# Mutating a nanobody against a bacterial family 2 glycosyl transferase

Target, a bacterial family 2 glycosyl transferase: MEKLTVIIPSKDESHNMEGVLESVKWADEILVVDSFSSDDTVAISRKYTDRILEHEYENSAAQKNWAIPQALHDWILLVDADERVTPELKDEIQQVLSGSPEHEGYWIKRENHFMGKRVKYGGMVGDKVIRLFTKSARYEDRKVHAEVIINGSVGELGGKLKHNSYKDLGHYIGKINRYSRWSAMDKNGSTGYIGFFHVIIKPGFKFFQFYILKRGFLDGFVGLVLASLSAYTILLRYIQMWELRRTKGNS

Starting nanobody: QVQLQESGGGLVQPGGSLRLSCAASGFTFSSYVMSWVRQAPGEGREWVSDISSKGEYTFYADSVKGRFTIARDNVKNTLYLLMDSLKSDDTAVYYCARINLDEDIFSDDGFEHWGQGTQVTVSS

Here is the predicted structure of the unmutated complex.
Amino acid sequence: MEKLTVIIPSKDESHNMEGVLESVKWADEILVVDSFSSDDTVAISRKYTDRILEHEYENSAAQKNWAIPQALHDWILLVDADERVTPELKDEIQQVLSGSPEHEGYWIKRENHFMGKRVKYGGMVGDKVIRLFTKSARYEDRKVHAEVIINGSVGELGGKLKHNSYKDLGHYIGKINRYSRWSAMDKNGSTGYIGFFHVIIKPGFKFFQFYILKRGFLDGFVGLVLASLSAYTILLRYIQMWELRRTKGNS
Amino acid sequence: QVQLQESGGGLVQPGGSLRLSCAASGFTFSSYVMSWVRQAPGEGREWVSDISSKGEYTFYADSVKGRFTIARDNVKNTLYLLMDSLKSDDTAVYYCARINLDEDIFSDDGFEHWGQGTQVTVSS
């Protein structure tokens, strides 16, 4: 039976740490790699493991590549602090490691959750990531969205990671404000007069696209909220664009 | 491959000035909104400034408005942050970032690529 090290990179994740650590406490080793958190992240982690390393953060790939050689065991499961290992994924990993694993790495699908509910429709399509792999694997030299390079064959697991990117409404509205501002700046040169089409029709069509065409209504109340927020982002883009034009580019 | 490299940091006394640079390669620099973000020891990352792809619009955090100036040179593929009237509170690692405007706000990725950062220390 192959033994498993779970690696959890962390920085100021106190809200998430108990949940992720509970979901992996069955592992042979839990290695937390903390980037000098200022909240209770490290204190919470000590309840679950003595293997807590501190390392200055450069980028996601560099942090993970520094962490992988520190693992005690030959098999690595890499889990971000905002993720949870489902019971089905746990059982499947243990089954793979109980024999001779057929592959050097494994794809794992992520389930997106918003406001505590799984979201399956609209614009929130789950993705897959390689997260179970041999200790010899390394992430590509890319500062964002780096993927692990497997020297060998890659399989796929049926179990899933829960991905909980929603912190609270205030943080989410802040994200909308930033994104709509960036979008306004980007599209200003290709947009003519800002009128009824931009503040009524475009947001309305975005809602219709998300909620009806992409079946967001099948996600219940959360689907309605996401469709409404998606439409609001478009509305806010054009209001901010109008404001930019009126103030001649200064805020 | 996308590369961002910050430079120009250093040690400076309060009231001093620094000019940060970010050399960009591996992408069409003039097509992207760019940002400066900073991280003080033991703190989360703090947004500092944005600049539009053509440089015609700039935005600043309240904490730096009037003291910092963001600029870009789309011929040299370089982003700048001109910092004046520096305070001890400005001590941080400064990063430049490329903004991803892919389809949907539900992606985790507003800031797609980060540089390695450059240290700015303001002390008397």

The site centres on a target helix bearing K175, R178, Y179, R181, W182, M185 and D186, a mix of charged, aromatic and aliphatic side chains. Numbering runs sequentially along each chain, not by an antibody scheme, and all mutations are in the nanobody. Every structure and binding verdict here comes from computation, not experiment. The baseline is the best design so far, initially the starting nanobody.

1. How does S35N/D50F/I99R/F111V, spanning all three CDR loops, compare with the baseline? Prediction: It ranks lower and is dropped. In the baseline, D50 forms a salt bridge with target R181 and a hydrogen bond with target W182, which I99 and F111 lean against and S35 grazes. The mutant cannot be placed reliably, so disruption of this cluster is only an inference.

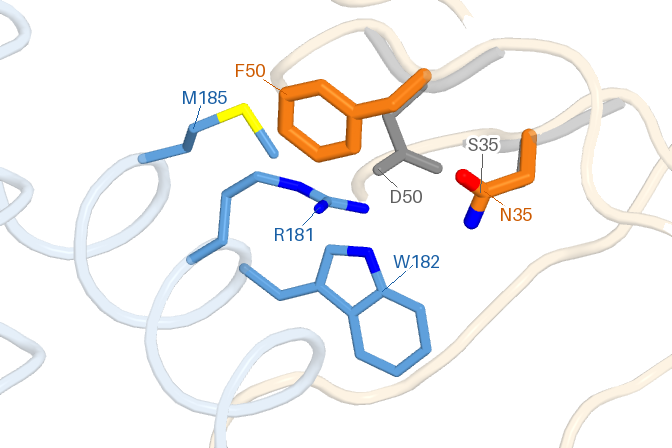
D50F and S35N laid onto the baseline pose, with old side chains gray, new ones orange, and target R181, W182 and M185 blue. Only one of the repeated predictions is pictured each time, with dashes for its possible hydrogen bonds; some don't hold up in repeat predictions, and the text doesn't count them.

2. What does D50E/D102T, in CDR2 and CDR3, do? Prediction: It is expected to reduce affinity, so the baseline stays. D102 only brushes target Y179. Glutamate keeps the charge at 50 but may be too long to fit against target R181 and W182, though no dependable pose confirms this.

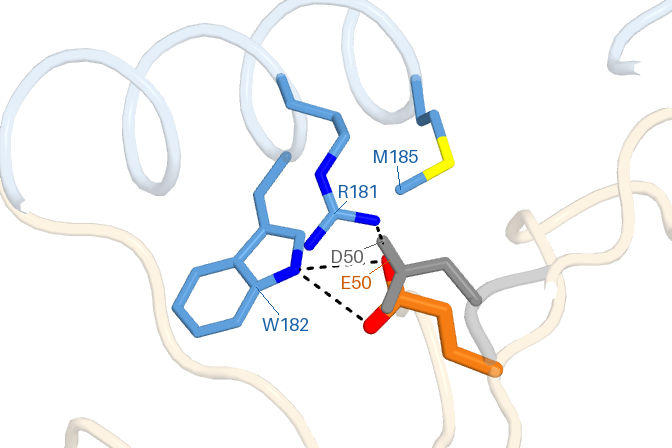
D50E beside target R181, W182 and M185.

3. Does D109L in CDR3 change the ranking? Prediction: It ranks about the same and is not kept. D109 has no stable partner on the target, while leucine reaches target H145 with no evident benefit.

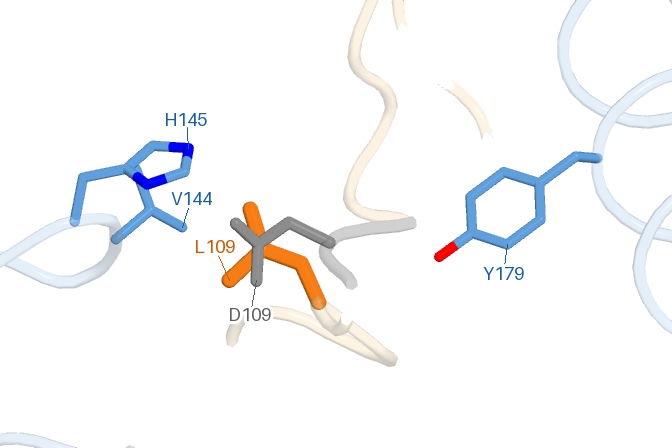
D109L with target V144, H145 and Y179.

4. What follows from T58D in CDR2? Prediction: The mutation is predicted to be neutral, and the baseline stands. Both side chains merely skim target G249, N250 and S251, probably too loosely for the charge to matter.

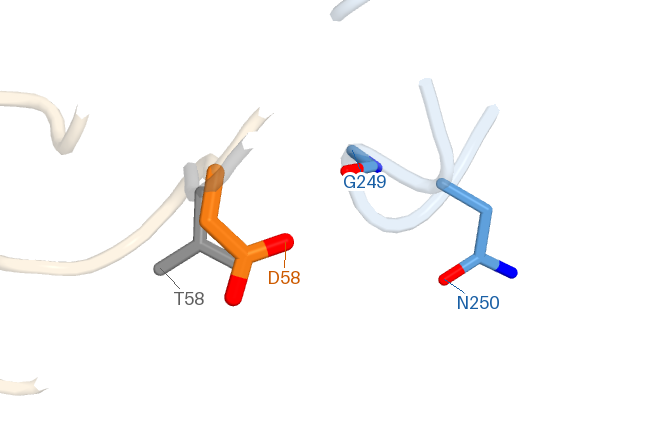
T58D near target G249 and N250.

5. How does S107Y in CDR3 fare? Prediction: It is expected to enhance affinity and becomes the baseline. Serine hardly reaches target K175, whereas tyrosine lies against target N112 and M124, hydrogen bonding to the former and to the latter's backbone. Its longer reach plausibly explains the gain. Nanobody E103 also acquires a salt bridge with target K206.

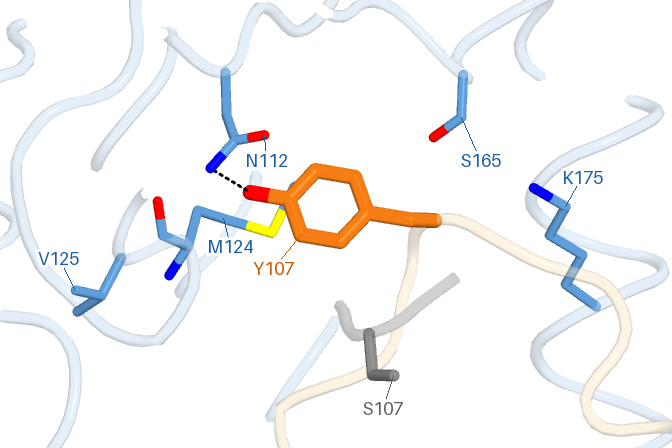
S107Y, with the old binder laid onto the new pose, among target N112, M124, V125, S165 and K175.

6. Where does V33A/T58A/D104T/F111V, spread over the three CDRs, rank? Prediction: It ranks far lower and is discarded. In the baseline, V33 and F111 contact target W182, V33 also meets target M185, T58 makes a backbone hydrogen bond with target G249, and D104 touches target G123. Smaller side chains may leave W182 uncovered, but the mutant's placement is uncertain.

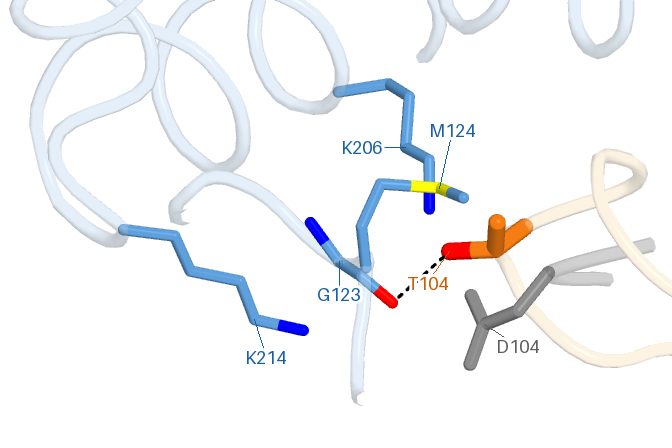
D104T with target G123, M124, K206 and K214.

7. What is the effect of F111Y in CDR3? Prediction: This mutant is expected to be a stronger binder and is carried forward. Either ring rests on target W182, so the contacts do not explain why the hydroxyl helps.

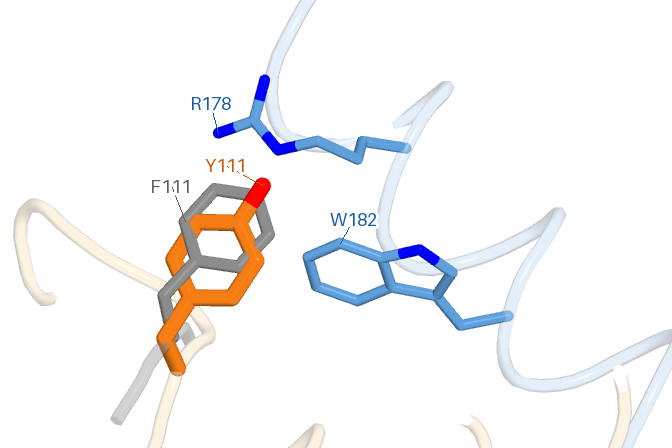
F111Y, with the old binder laid onto the new pose, beside target R178 and W182.

8. What happens with V33I/Y57I/E103L/I105P, across all three CDRs? Prediction: The set is predicted to be beneficial, and all four mutations are kept. I33 retains target W182 and M185. I57 stays against target M185, N188 and L244, without tyrosine's hydrogen bond to N188. L103 reaches target Y179, where glutamate had no lasting contact, and P105 preserves a backbone hydrogen bond to target K175. The backbones of nanobody D108 and D109 now bond to target Y179 and R178, respectively, and Y111 also meets R178. A better hydrophobic fit is plausible, but no single mutation can take the credit.

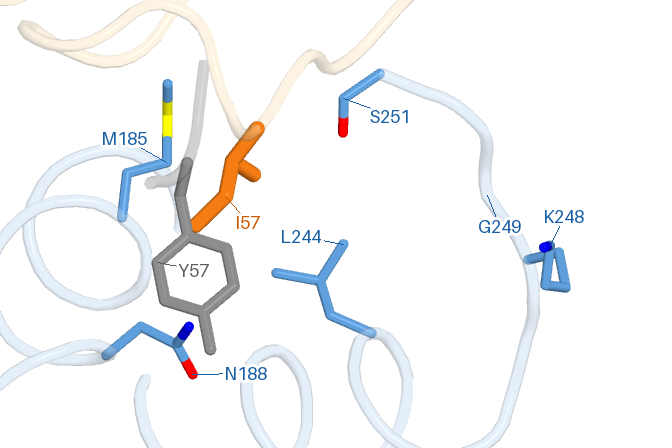
Y57I with target M185, N188, L244 and K248.

9. How does S52V/F106P, in CDR2 and CDR3, compare? Prediction: It is expected to be a much weaker binder and is rejected. Position 52 still touches target M185. F106 nestles among target N112, F114, V119, M124 and L226, its backbone bonded to target S165, whereas proline reaches only target F210 and L226 in a shifted pose. Removing the ring from this largely hydrophobic pocket is the likelier cause.

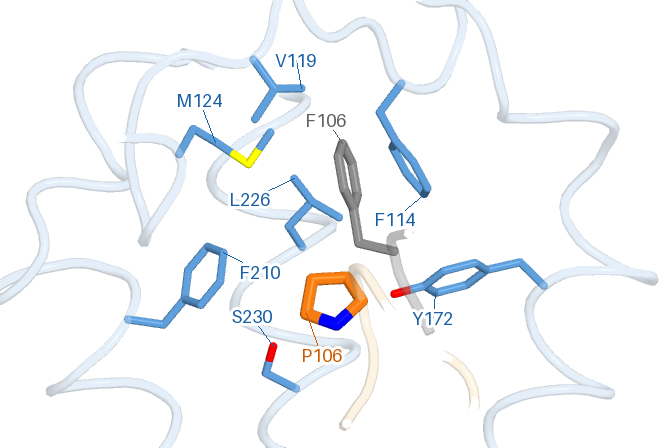
F106P among target F114, V119, M124, F210 and L226.

10. What does I99M/L101F in CDR3 do? Prediction: It ranks far lower, leaving the baseline in place. I99 and L101 both press on target W182, and L101 also meets target S183 and D186. Longer or bulkier replacements may not fit, although the mutant has no trustworthy pose to check.

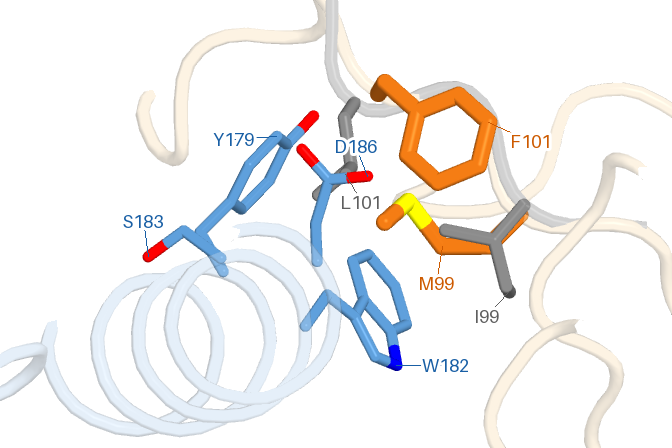
L101F and I99M laid onto the baseline pose, with target Y179, W182, S183 and D186.

11. How does S35T/D50I/L103F/D104S, involving every CDR, fare? Prediction: It is predicted to be strongly deleterious and is dropped. No reliable pose emerges. S35 and D104 make only marginal contacts, so suspicion falls on I50, which cannot form a salt bridge with target R181, and perhaps on replacing L103 beside target Y179.

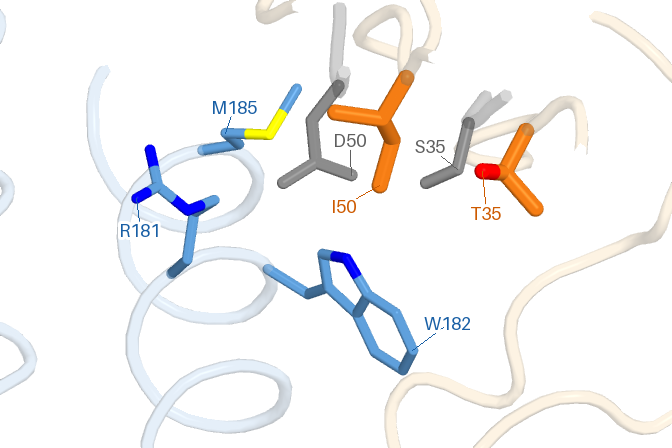
D50I and S35T with target R181, W182 and M185.

12. What follows from S53Q/E112D, in CDR2 and CDR3? Prediction: The pair is expected to enhance affinity and joins the baseline. S53 has no regular partner, but the longer glutamine hydrogen bonds to target D186. Position 112 stays peripheral, near target V144 and now also E58, N59 and K143. In the framework, Y95 gains a hydrogen bond to target E56 while Q39 loses one to target S38. Either mutation could contribute.

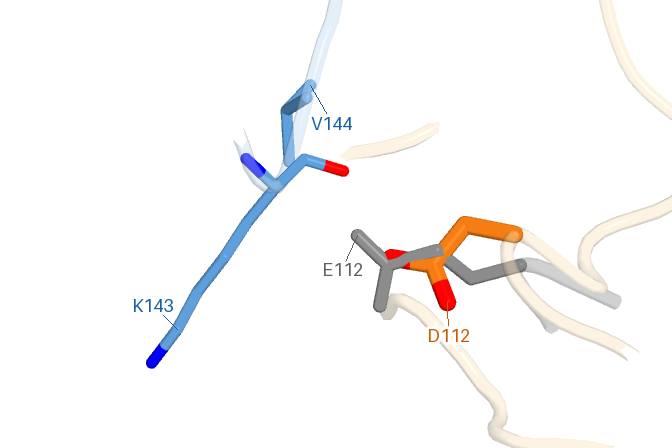
E112D beside target K143 and V144.

13. Where does F59R/Y107S, in CDR2 and CDR3, rank? Prediction: It ranks far lower and is not adopted. F59 lies against target R181 and M185, and arginine there brings a positive charge close to R181, probably repelling it. Serine at 107 gives up the hydrogen bond to target N112 and contact with target H163. Both may hurt.

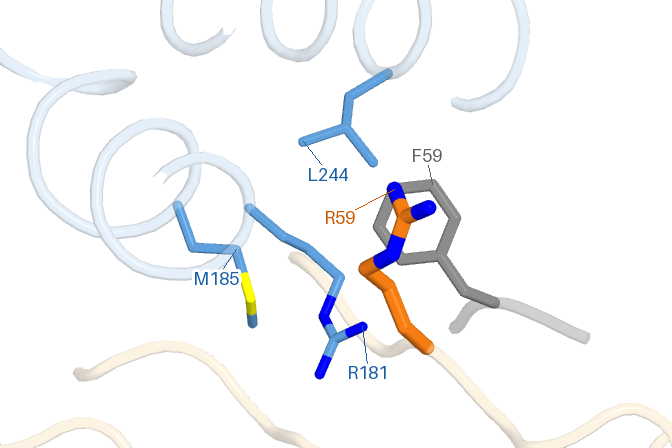
F59R with target R181, M185 and L244.

14. What is the effect of Y111H in CDR3? Prediction: A weaker binder is expected, so tyrosine stays. Y111 contacts target R178 and W182, while histidine keeps only W182, and several framework hydrogen bonds disappear. With tyrosine also outranking phenylalanine, its longer, hydroxyl-tipped side chain appears to suit this spot.

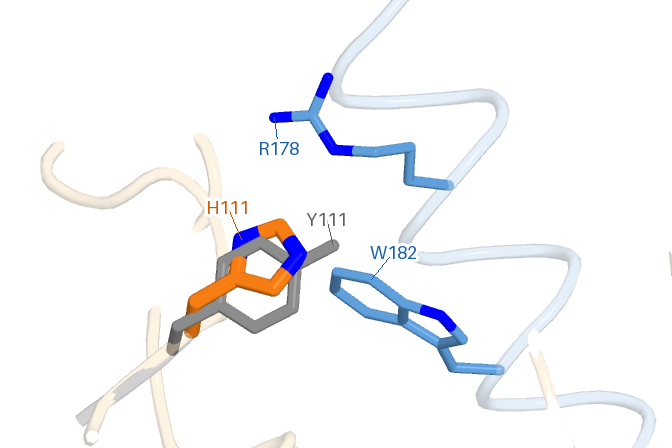
Y111H beside target R178 and W182.

15. What happens with D50S in CDR2? Prediction: It is expected to reduce affinity sharply, and aspartate is retained. Serine still hydrogen bonds to target W182 but loses the salt bridge with target R181, which also parts from nanobody W47. This single mutation suggests that the charge matters, consistent with the mutants carrying D50F and D50I. The one carrying D50E hints that length matters too.

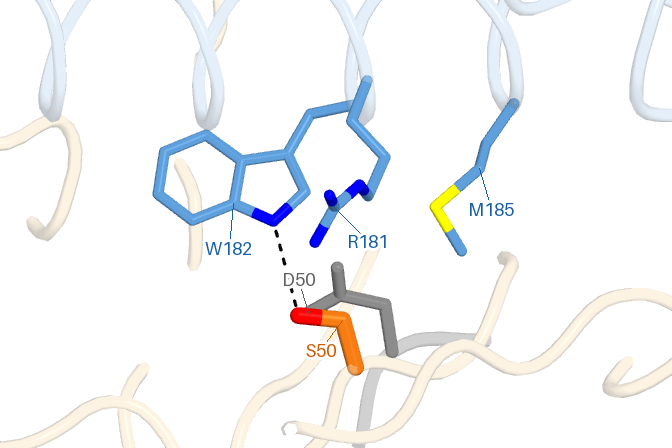
D50S with target R181, W182 and M185.

16. How does D104N/D112N in CDR3 compare? Prediction: It is predicted to be deleterious and is not kept. Position 104 grazes target Y179 either way, while N112 of the nanobody keeps only a faint contact with target V144. Framework hydrogen bonds to target K11, S38 and E56 vanish. Lost attraction to target K143 is possible, but such light contacts explain little.

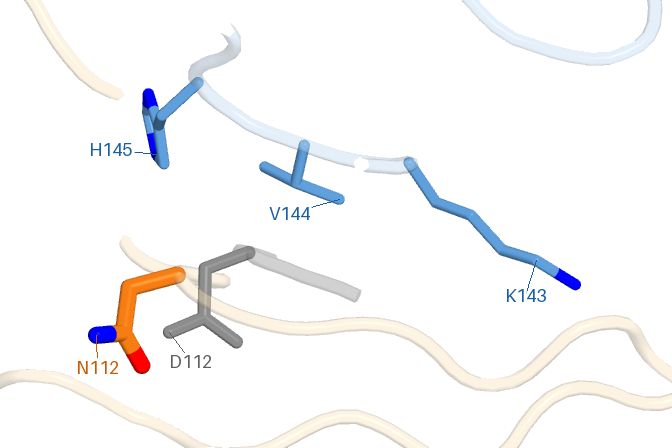
D112N near target K143, V144 and H145.

The best design overall is mutant 12, which ranks far higher than the start and has a confidently predicted interface. It carries V33I/S53Q/Y57I/E103L/I105P/S107Y/F111Y/E112D.

Final nanobody: QVQLQESGGGLVQPGGSLRLSCAASGFTFSSYIMSWVRQAPGEGREWVSDISQKGEITFYADSVKGRFTIARDNVKNTLYLLMDSLKSDDTAVYYCARINLDLDPFYDDGYDHWGQGTQVTVSS

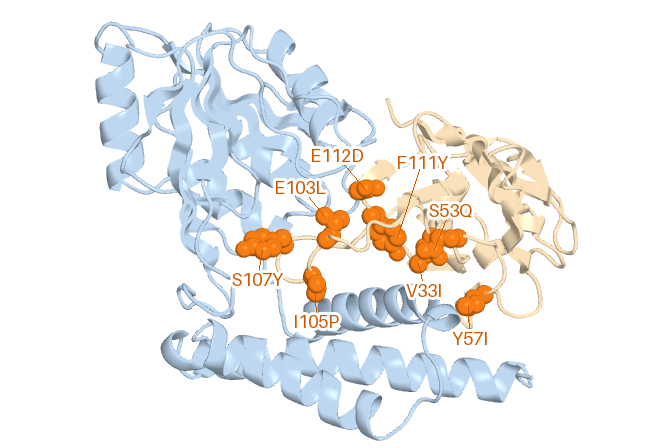
The final complex, with the target pale blue, the binder pale orange, and side chains that differ from the start as orange spheres.

The predictions favor a binder with aspartate at 50, paired with target R181 and W182, amid hydrophobic side chains. I33, I99, L101 and Y111 cover target W182, I57 and F59 meet target M185, and L103 meets target Y179. They also favor an aromatic ring at 106 for the pocket around target F114 and M124, tyrosine at 107 to reach target N112, and possibly glutamine at 53 for target D186.

They most clearly disfavor replacing D50 or shrinking Y111. Combined mutants further caution against positive charge at 59, proline at 106, longer or bulkier residues at 99 and 101, and neutralizing both D104 and D112.